The target is 6-carboxy-5,6,7,8-tetrahydropterin synthase from Actinomycetes.

Target sequence: MRFSARALPCCHRSWAHDGRCVYLHGYERSFELEFACAELDPATGFVIDFSALKGVRARLAEQFDHTTLVAEDDPELPLFRTLAERGIVDLRVMRHTGMEGAAVWVLAEASRLVEEATGGRVWVSRVEARESRKNAVVLTASPGGR

Starting minibinder sequence: ESYQERLVKSLFPGLRPSYDYPDPRITLAFFDEDGYLFAWYDNDGNLWYYDEYGWLVELERRRRRR

Folding the sequences together gives this model.
Amino acid sequence: MRFSARALPCCHRSWAHDGRCVYLHGYERSFELEFACAELDPATGFVIDFSALKGVRARLAEQFDHTTLVAEDDPELPLFRTLAERGIVDLRVMRHTGMEGAAVWVLAEASRLVEEATGGRVWVSRVEARESRKNAVVLTASPGGR
Amino acid sequence: ESYQERLVKSLFPGLRPSYDYPDPRITLAFFDEDGYLFAWYDNDGNLWYYDEYGWLVELERRRRRR
């Protein structure tokens, strides 16, 4: 089962970068998620309930839709907090604000939400985080255990 | 500090890198504070790590040349 959240305009910077990504810049982020289970929901016959999908979409929009992402260790974080207090940015603090960090964050957050909604019956098997038509980060999760 | 080291340290703080892991399919390994292998880069440059549920995750950057 697949799910998409598209057209999320978001800005960030890679503060430790030695090129132009050190500057605050924006692009539309999009995410495609795949959900998997061993057994369908016995009450509905679906992989996951529609209300849980709405919850995942809402959480992604809350994080990425018209927000400014700043790394936890960005030395300019106090300046961005001041901008947020003045209503200039809608601030989100993350470990890594690029597409790799977004993809890891989305996998973790969506996995938490579907685990809560399904008691662990459903898992997120894939996240595709796209920054442009040509560039994406793909996470593939499998129940390997060790 | 390579780009690969910086990325992983940003994503997962507290890991210790090693270029000397004795698996020819692993070019750079990362160990947690207990000494367990937590993450690694393979020969194709893809990142592998264990999530909070113990699941194995492959992170791949895709670039299209259309």

All structures and outcomes here are computed, and none has been measured in an experiment.

## Trial 1

In the binder's first helix, Tyr3 hydrogen-bonds to target Glu100, and Leu7 rests against target His96 and Glu100. What happens with Tyr3 to Lys and Leu7 to Glu?

Result: The variant scores far below the starting design, which remains the incumbent, or best design so far. No reliable pose is predicted. Placing a carboxylate beside Glu100 may be costly, but either substitution could be responsible.

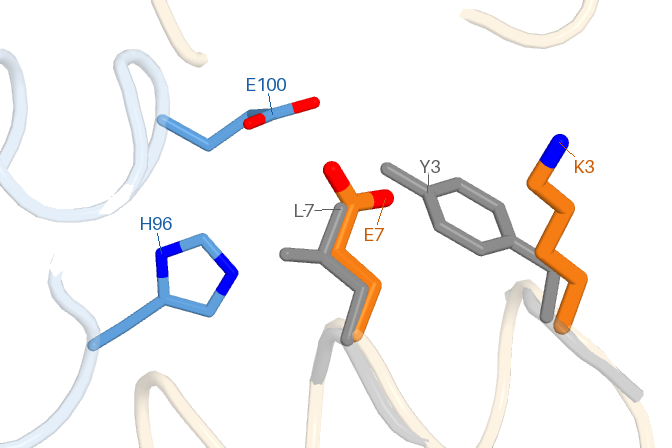
Tyr3 to Lys and Leu7 to Glu overlaid on the starting pose near His96 and Glu100, with old side chains gray, new ones orange and target residues blue. Only one of the repeated predictions is pictured each time, with dashes for its possible hydrogen bonds; only those that persist from model to model count as bonds in the text.

## Trial 2

Binder Leu7 contacts target His96 and Glu100, while Tyr49, in strand 4, lies against target Val104. How do Leu7 to Ala and Tyr49 to Phe fare?

Result: The pair underperforms in silico and is dropped. Ala7 makes no lasting contact, Phe49 only grazes Val104, and binder Tyr3 and Ser10 lose their hydrogen bonds to the target. Reduced packing at either site may loosen the helix's hold.

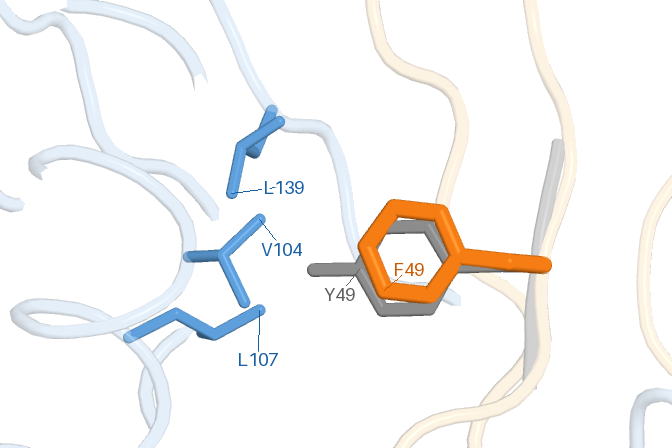
Tyr49 to Phe, with target Val104, Leu107 and Leu139.

## Trial 3

Binder Leu7 sits against target His96 and Glu100, and Glu58, in strand 5, pairs backbone to backbone with target Thr140. What follows from Leu7 to Phe and Glu58 to Asn?

Result: The variant scores level with the incumbent and is not kept. Both new residues preserve the old contacts, suggesting that position 7 has room for a ring. Binder Tyr53 gains target Glu115, while Ser10, Leu11 and Phe12 each give up some contact.

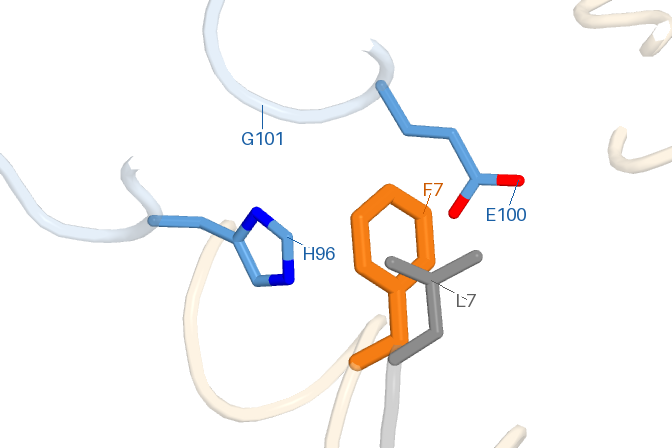
Leu7 to Phe, with target His96, Glu100 and Gly101.

## Trial 4

Binder Glu58 meets target Thr140 through backbone hydrogen bonding. What does Glu58 to Val do alone?

Result: It outperforms the incumbent in silico and is carried forward. The backbone pairing is unchanged, so the contacts do not explain the gain. Valine generally suits β-strands, which may contribute.

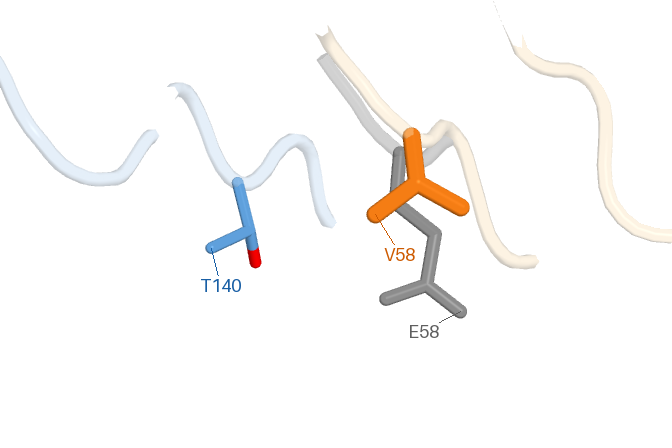
Glu58 to Val, with target Thr140.

## Trial 5

In the binder's tail, Arg64 lies against target Lys134 and bonds to its backbone, while Arg65 just brushes it. How do Arg64 to Ile and Arg65 to Asp compare?

Result: The pair is computed to be neutral, and the incumbent stays. Ile64 retains the backbone bond and settles against target Glu128, Arg130 and Ala136, while Asp65 skims Arg133. The new packing brings no evident benefit.

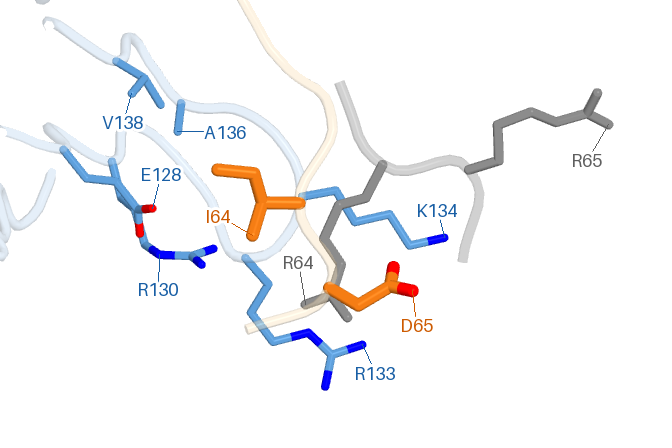
Arg64 to Ile and Arg65 to Asp, with the old binder overlaid on the new pose beside target Glu128, Arg130, Arg133, Lys134, Ala136 and Val138.

## Trial 6

Binder Trp55, in strand 5, covers target Trp123, Ala141, Ser142 and Pro143, and Arg64 contacts target Lys134. What is the effect of Trp55 to Met with Arg64 to Ser?

Result: The pair is computed to be favorable and joins Val58 in the incumbent. Both residues keep the earlier contacts. Flexible methionine may fit this largely nonpolar patch more easily, and serine removes a positive charge beside Lys134, but neither can be credited separately.

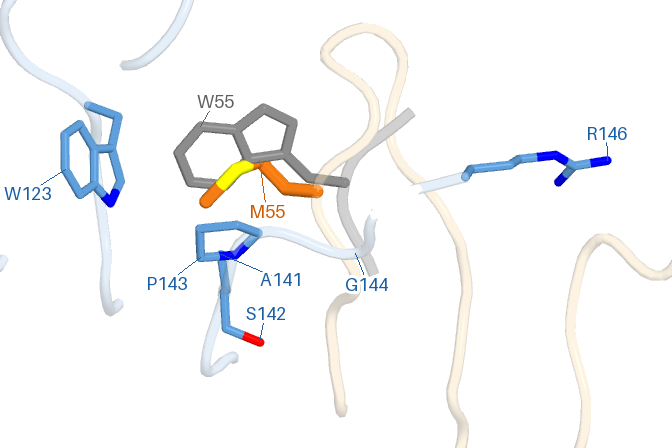
Trp55 to Met, with target Trp123, Ala141, Ser142, Pro143, Gly144 and Arg146.

## Trial 7

Binder Leu11, in the first helix, touches target His96 and Val104, while Tyr50, in strand 4, leans on target Arg146. Where do Leu11 to Ile and Tyr50 to Leu leave the design?

Result: It scores below the incumbent and is set aside. Ile11 additionally reaches target Glu100 and Gly101, but Leu50 slips away from Arg146, and binder Ser10 loses its hydrogen bond to the backbone of target Arg95. The cost may come from β-branching in the helix or from losing an aromatic face against arginine.

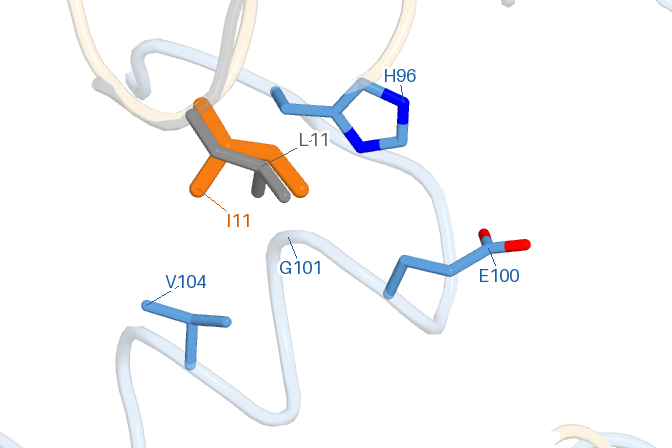
Leu11 to Ile, with target His96, Glu100, Gly101 and Val104.

## Trial 8

In binder strand 5, Leu59 nestles against target Glu100, Val137 and Leu139, and Arg61 forms a salt bridge with Glu100. What comes of Leu59 to Pro and Arg61 to Ala?

Result: The variant underperforms by a wide margin in silico and is discarded. The prediction finds no dependable placement for it. Proline lacks an amide hydrogen and probably distorts the pairing strand, while alanine cannot form the salt bridge. Either could contribute.

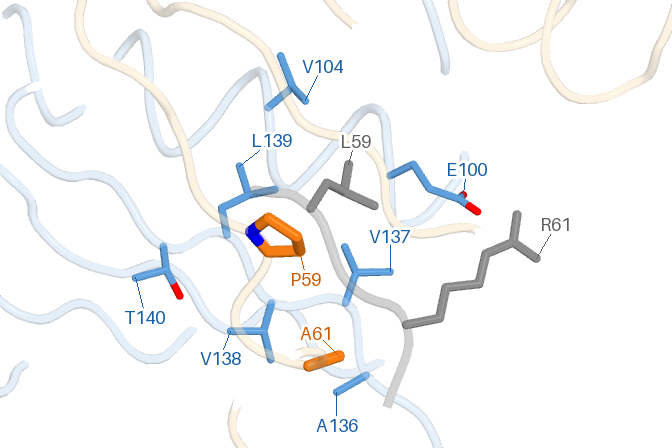
Leu59 to Pro and Arg61 to Ala overlaid on the earlier pose, with target Glu100, Val104 and Ala136 through Thr140.

## Trial 9

Binder Phe38, in strand 3, makes glancing contact with target Arg146. How does Phe38 to Thr turn out?

Result: It scores on a par with the incumbent, which stands. Thr38 has no consistent contact with the target, so the ring's faint touch probably contributes little.

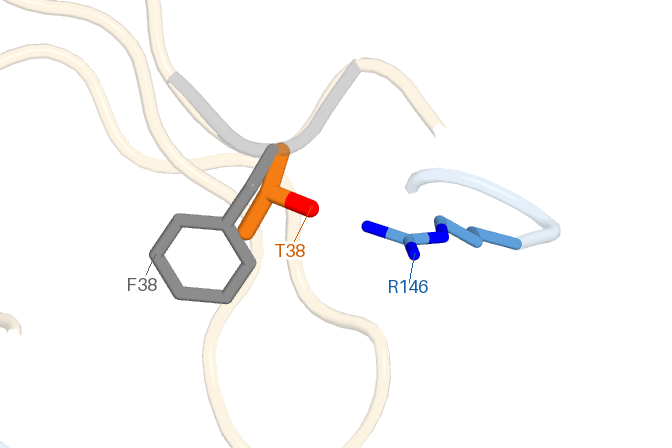
Phe38 to Thr, with target Arg146.

## Trial 10

Binder Leu11 spans target His96 and Val104. What does Leu11 to Thr do by itself?

Result: The substitution is computed to be strongly unfavorable and is rejected. Thr11 touches only Val104, and binder Ser10 loses its contacts with target Arg95 and His96. A new hydrogen bond from binder Arg63 to target Asn135 does not compensate. A small, polar, β-branched residue probably seats the helix poorly, making Leu11 a likely anchor.

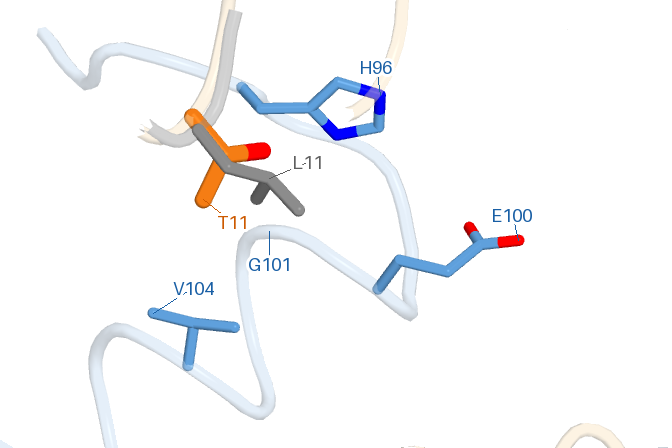
Leu11 to Thr, with target His96, Glu100, Gly101 and Val104.

## Trial 11

Binder Phe38 grazes target Arg146, and Arg61 pairs its charge with target Glu100. What happens with Phe38 to Asp and Arg61 to His?

Result: The variant performs much like the incumbent in silico and is not adopted. Asp38 makes no stable contact, while His61 lies against Glu100 and hydrogen-bonds to it. A hydrogen bond can apparently stand in for this salt bridge.

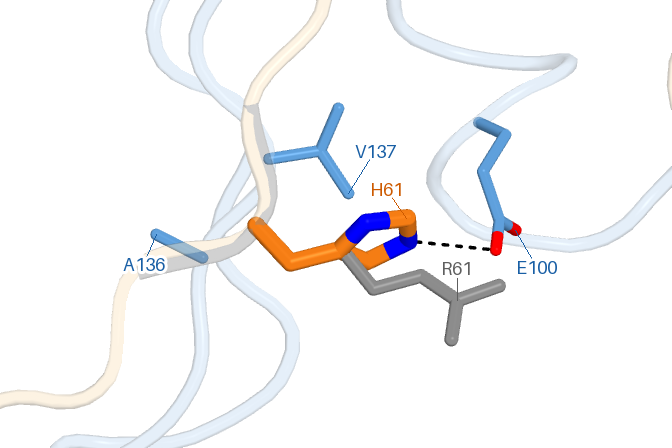
Arg61 to His, with target Glu100, Ala136 and Val137.

## Trial 12

Binder Asp32, in a loop, has no persistent target contact at this stage, and Glu60, in strand 5, pairs with the backbone of target Val138. How do Asp32 to Trp and Glu60 to Val fare?

Result: The computed effect is negligible, so the incumbent is retained. Trp32 also stays off the target, and Val60 keeps the pairing. Position 60 seems to contribute mainly through its backbone.

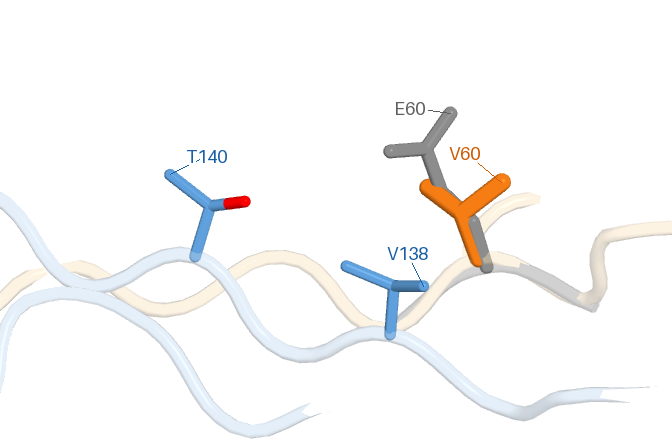
Glu60 to Val, with target Val138 and Thr140.

## Trial 13

Binder Tyr36, in a loop, lightly touches target Arg146, and Val58 pairs with the backbone of target Thr140. What follows from Tyr36 to Phe and Val58 to Lys?

Result: The pair scores about even with the incumbent and is left behind. Both contacts persist. Binder Arg61 adds a salt bridge to target Glu131, and Arg65 meets target Lys134. Lysine's apparent tolerance suggests that valine's shape is not essential at position 58.

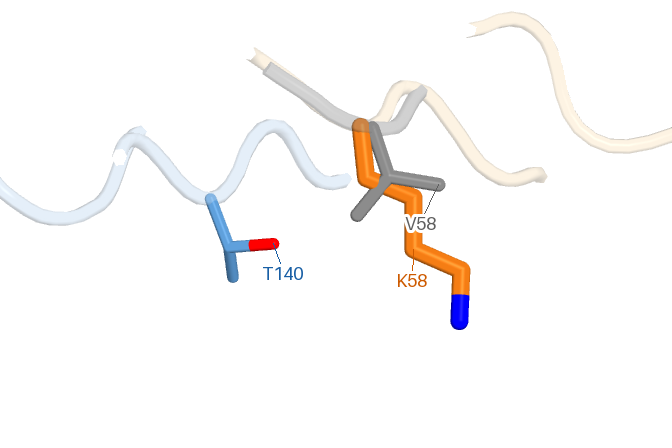
Val58 to Lys, with target Thr140.

## Trial 14

Binder Tyr36 skims target Arg146, while Leu59 sits against target Glu100, Val137 and Leu139. What is the effect of Tyr36 to Arg with Leu59 to Met?

Result: The variant scores above the incumbent and replaces it, so both substitutions go forward. Each new residue touches the same partners as before, leaving the gain unexplained by those contacts. Methionine may adapt well to this pocket, but its effect is not separated from that of Arg36.

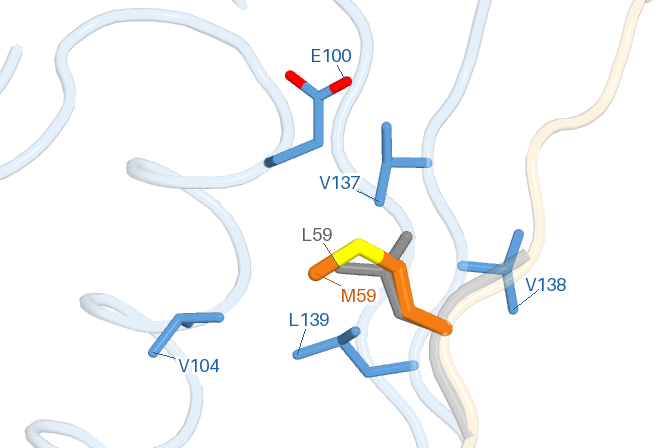
Leu59 to Met, with target Glu100, Val104, Val137, Val138 and Leu139.

## Trial 15

Binder Leu7 rests on target His96 and Glu100, and Met59 reaches target Glu100, Val137 and Leu139. How do Leu7 to Asp and Met59 to Val compare?

Result: The pair is computed to be unfavorable and is dropped. Asp7 trades packing for a hydrogen bond to His96, Val59 reaches only Leu139, and binder Tyr3 loses its bond to Glu100. Shorter side chains and an acid near Glu100 are both plausible causes.

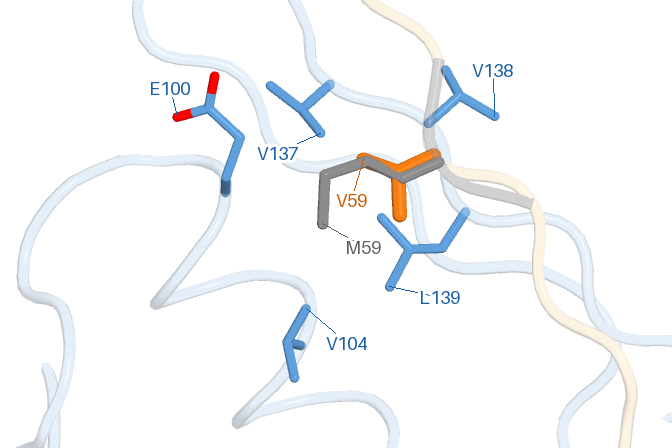
Met59 to Val, with target Glu100, Val104, Val137, Val138 and Leu139.

## Trial 16

Binder Met59 contacts target Glu100, Val137 and Leu139, and Ser64 now hydrogen-bonds to the backbone of target Arg133 and Lys134. What happens with the reversions Met59 to Leu and Ser64 to Arg?

Result: The variant roughly matches the incumbent in silico and does not displace it. These contacts survive, although binder Arg64 and Arg63 approach like charges on target Arg130 and Lys134, and binder Asp32 loses a salt bridge to target Arg146. The tie cautions against crediting Met59 or Ser64 for the earlier gains.

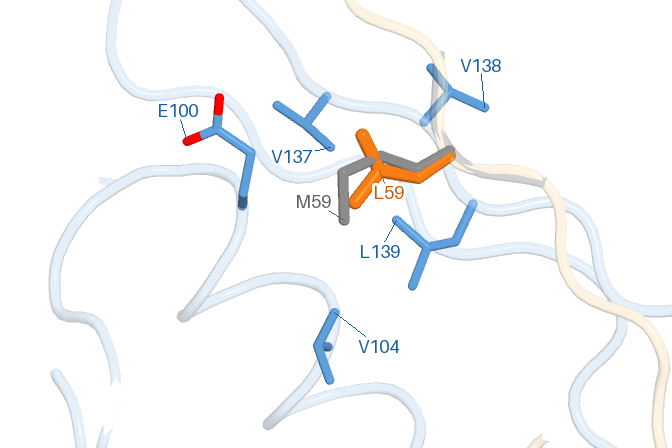
Met59 to Leu, with target Glu100, Val104, Val137, Val138 and Leu139.

## Trial 17

Binder Leu7 lies against target His96 and Glu100, and Asp32 in the incumbent forms a salt bridge with target Arg146. What comes of Leu7 to Ala and Asp32 to Tyr?

Result: The variant underperforms in silico, and the incumbent holds. Neither new residue keeps a regular target contact, and binder Tyr3, Ser10 and Leu11 lose contacts with target Glu100, His96 and Val104, respectively. The echo of trial 2 points toward Ala7, though the missing salt bridge may also matter.

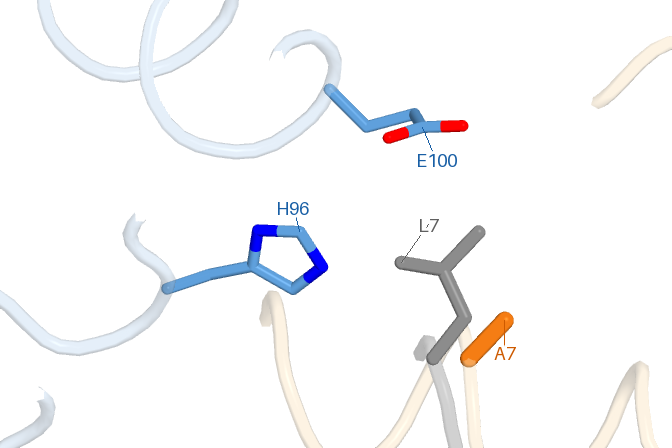
Leu7 to Ala, with target His96 and Glu100.

## What the target wants

The best design is the one from trial 14, carrying Tyr36 to Arg, Trp55 to Met, Glu58 to Val, Leu59 to Met and Arg64 to Ser. It scores far above the start, and its interface is predicted with confidence.

Final sequence: ESYQERLVKSLFPGLRPSYDYPDPRITLAFFDEDGRLFAWYDNDGNLWYYDEYGMLVVMERRRSRR

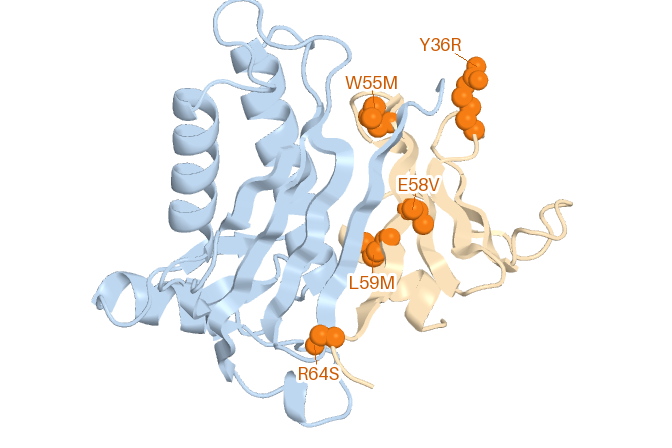
The final complex, with the target pale blue, the binder pale orange and the side chains that differ from the start as orange spheres.

The predictions favor a binder strand that extends the target's sheet, with positions 56, 58, 60 and 62 pairing with target Ser142, Thr140, Val138 and Ala136. Positions 58 and 60 accept varied side chains, and valine at 58 is the only substitution to improve the design alone.

The intervening positions supply side-chain contacts. Methionine suits 55, against target Trp123 and Pro143, and the untested Val57 meets target Leu107, Leu139 and Ala141. The predictions favor methionine or leucine at 59, and arginine or histidine at 61 as a partner for target Glu100.

On the binder's helix, they favor bulky nonpolar residues against target His96, Glu100 and Val104: leucine or phenylalanine at 7, and leucine at 11. Tyr3, Tyr49 and Tyr50 are prudent to keep, although none is tested alone. Position 38 and the tail appear more forgiving.

The clearest thing to avoid is threonine at 11. Alanine or an acid at 7, isoleucine at 11, and valine or proline at 59 also appear only in lower-scoring designs, though always alongside another substitution.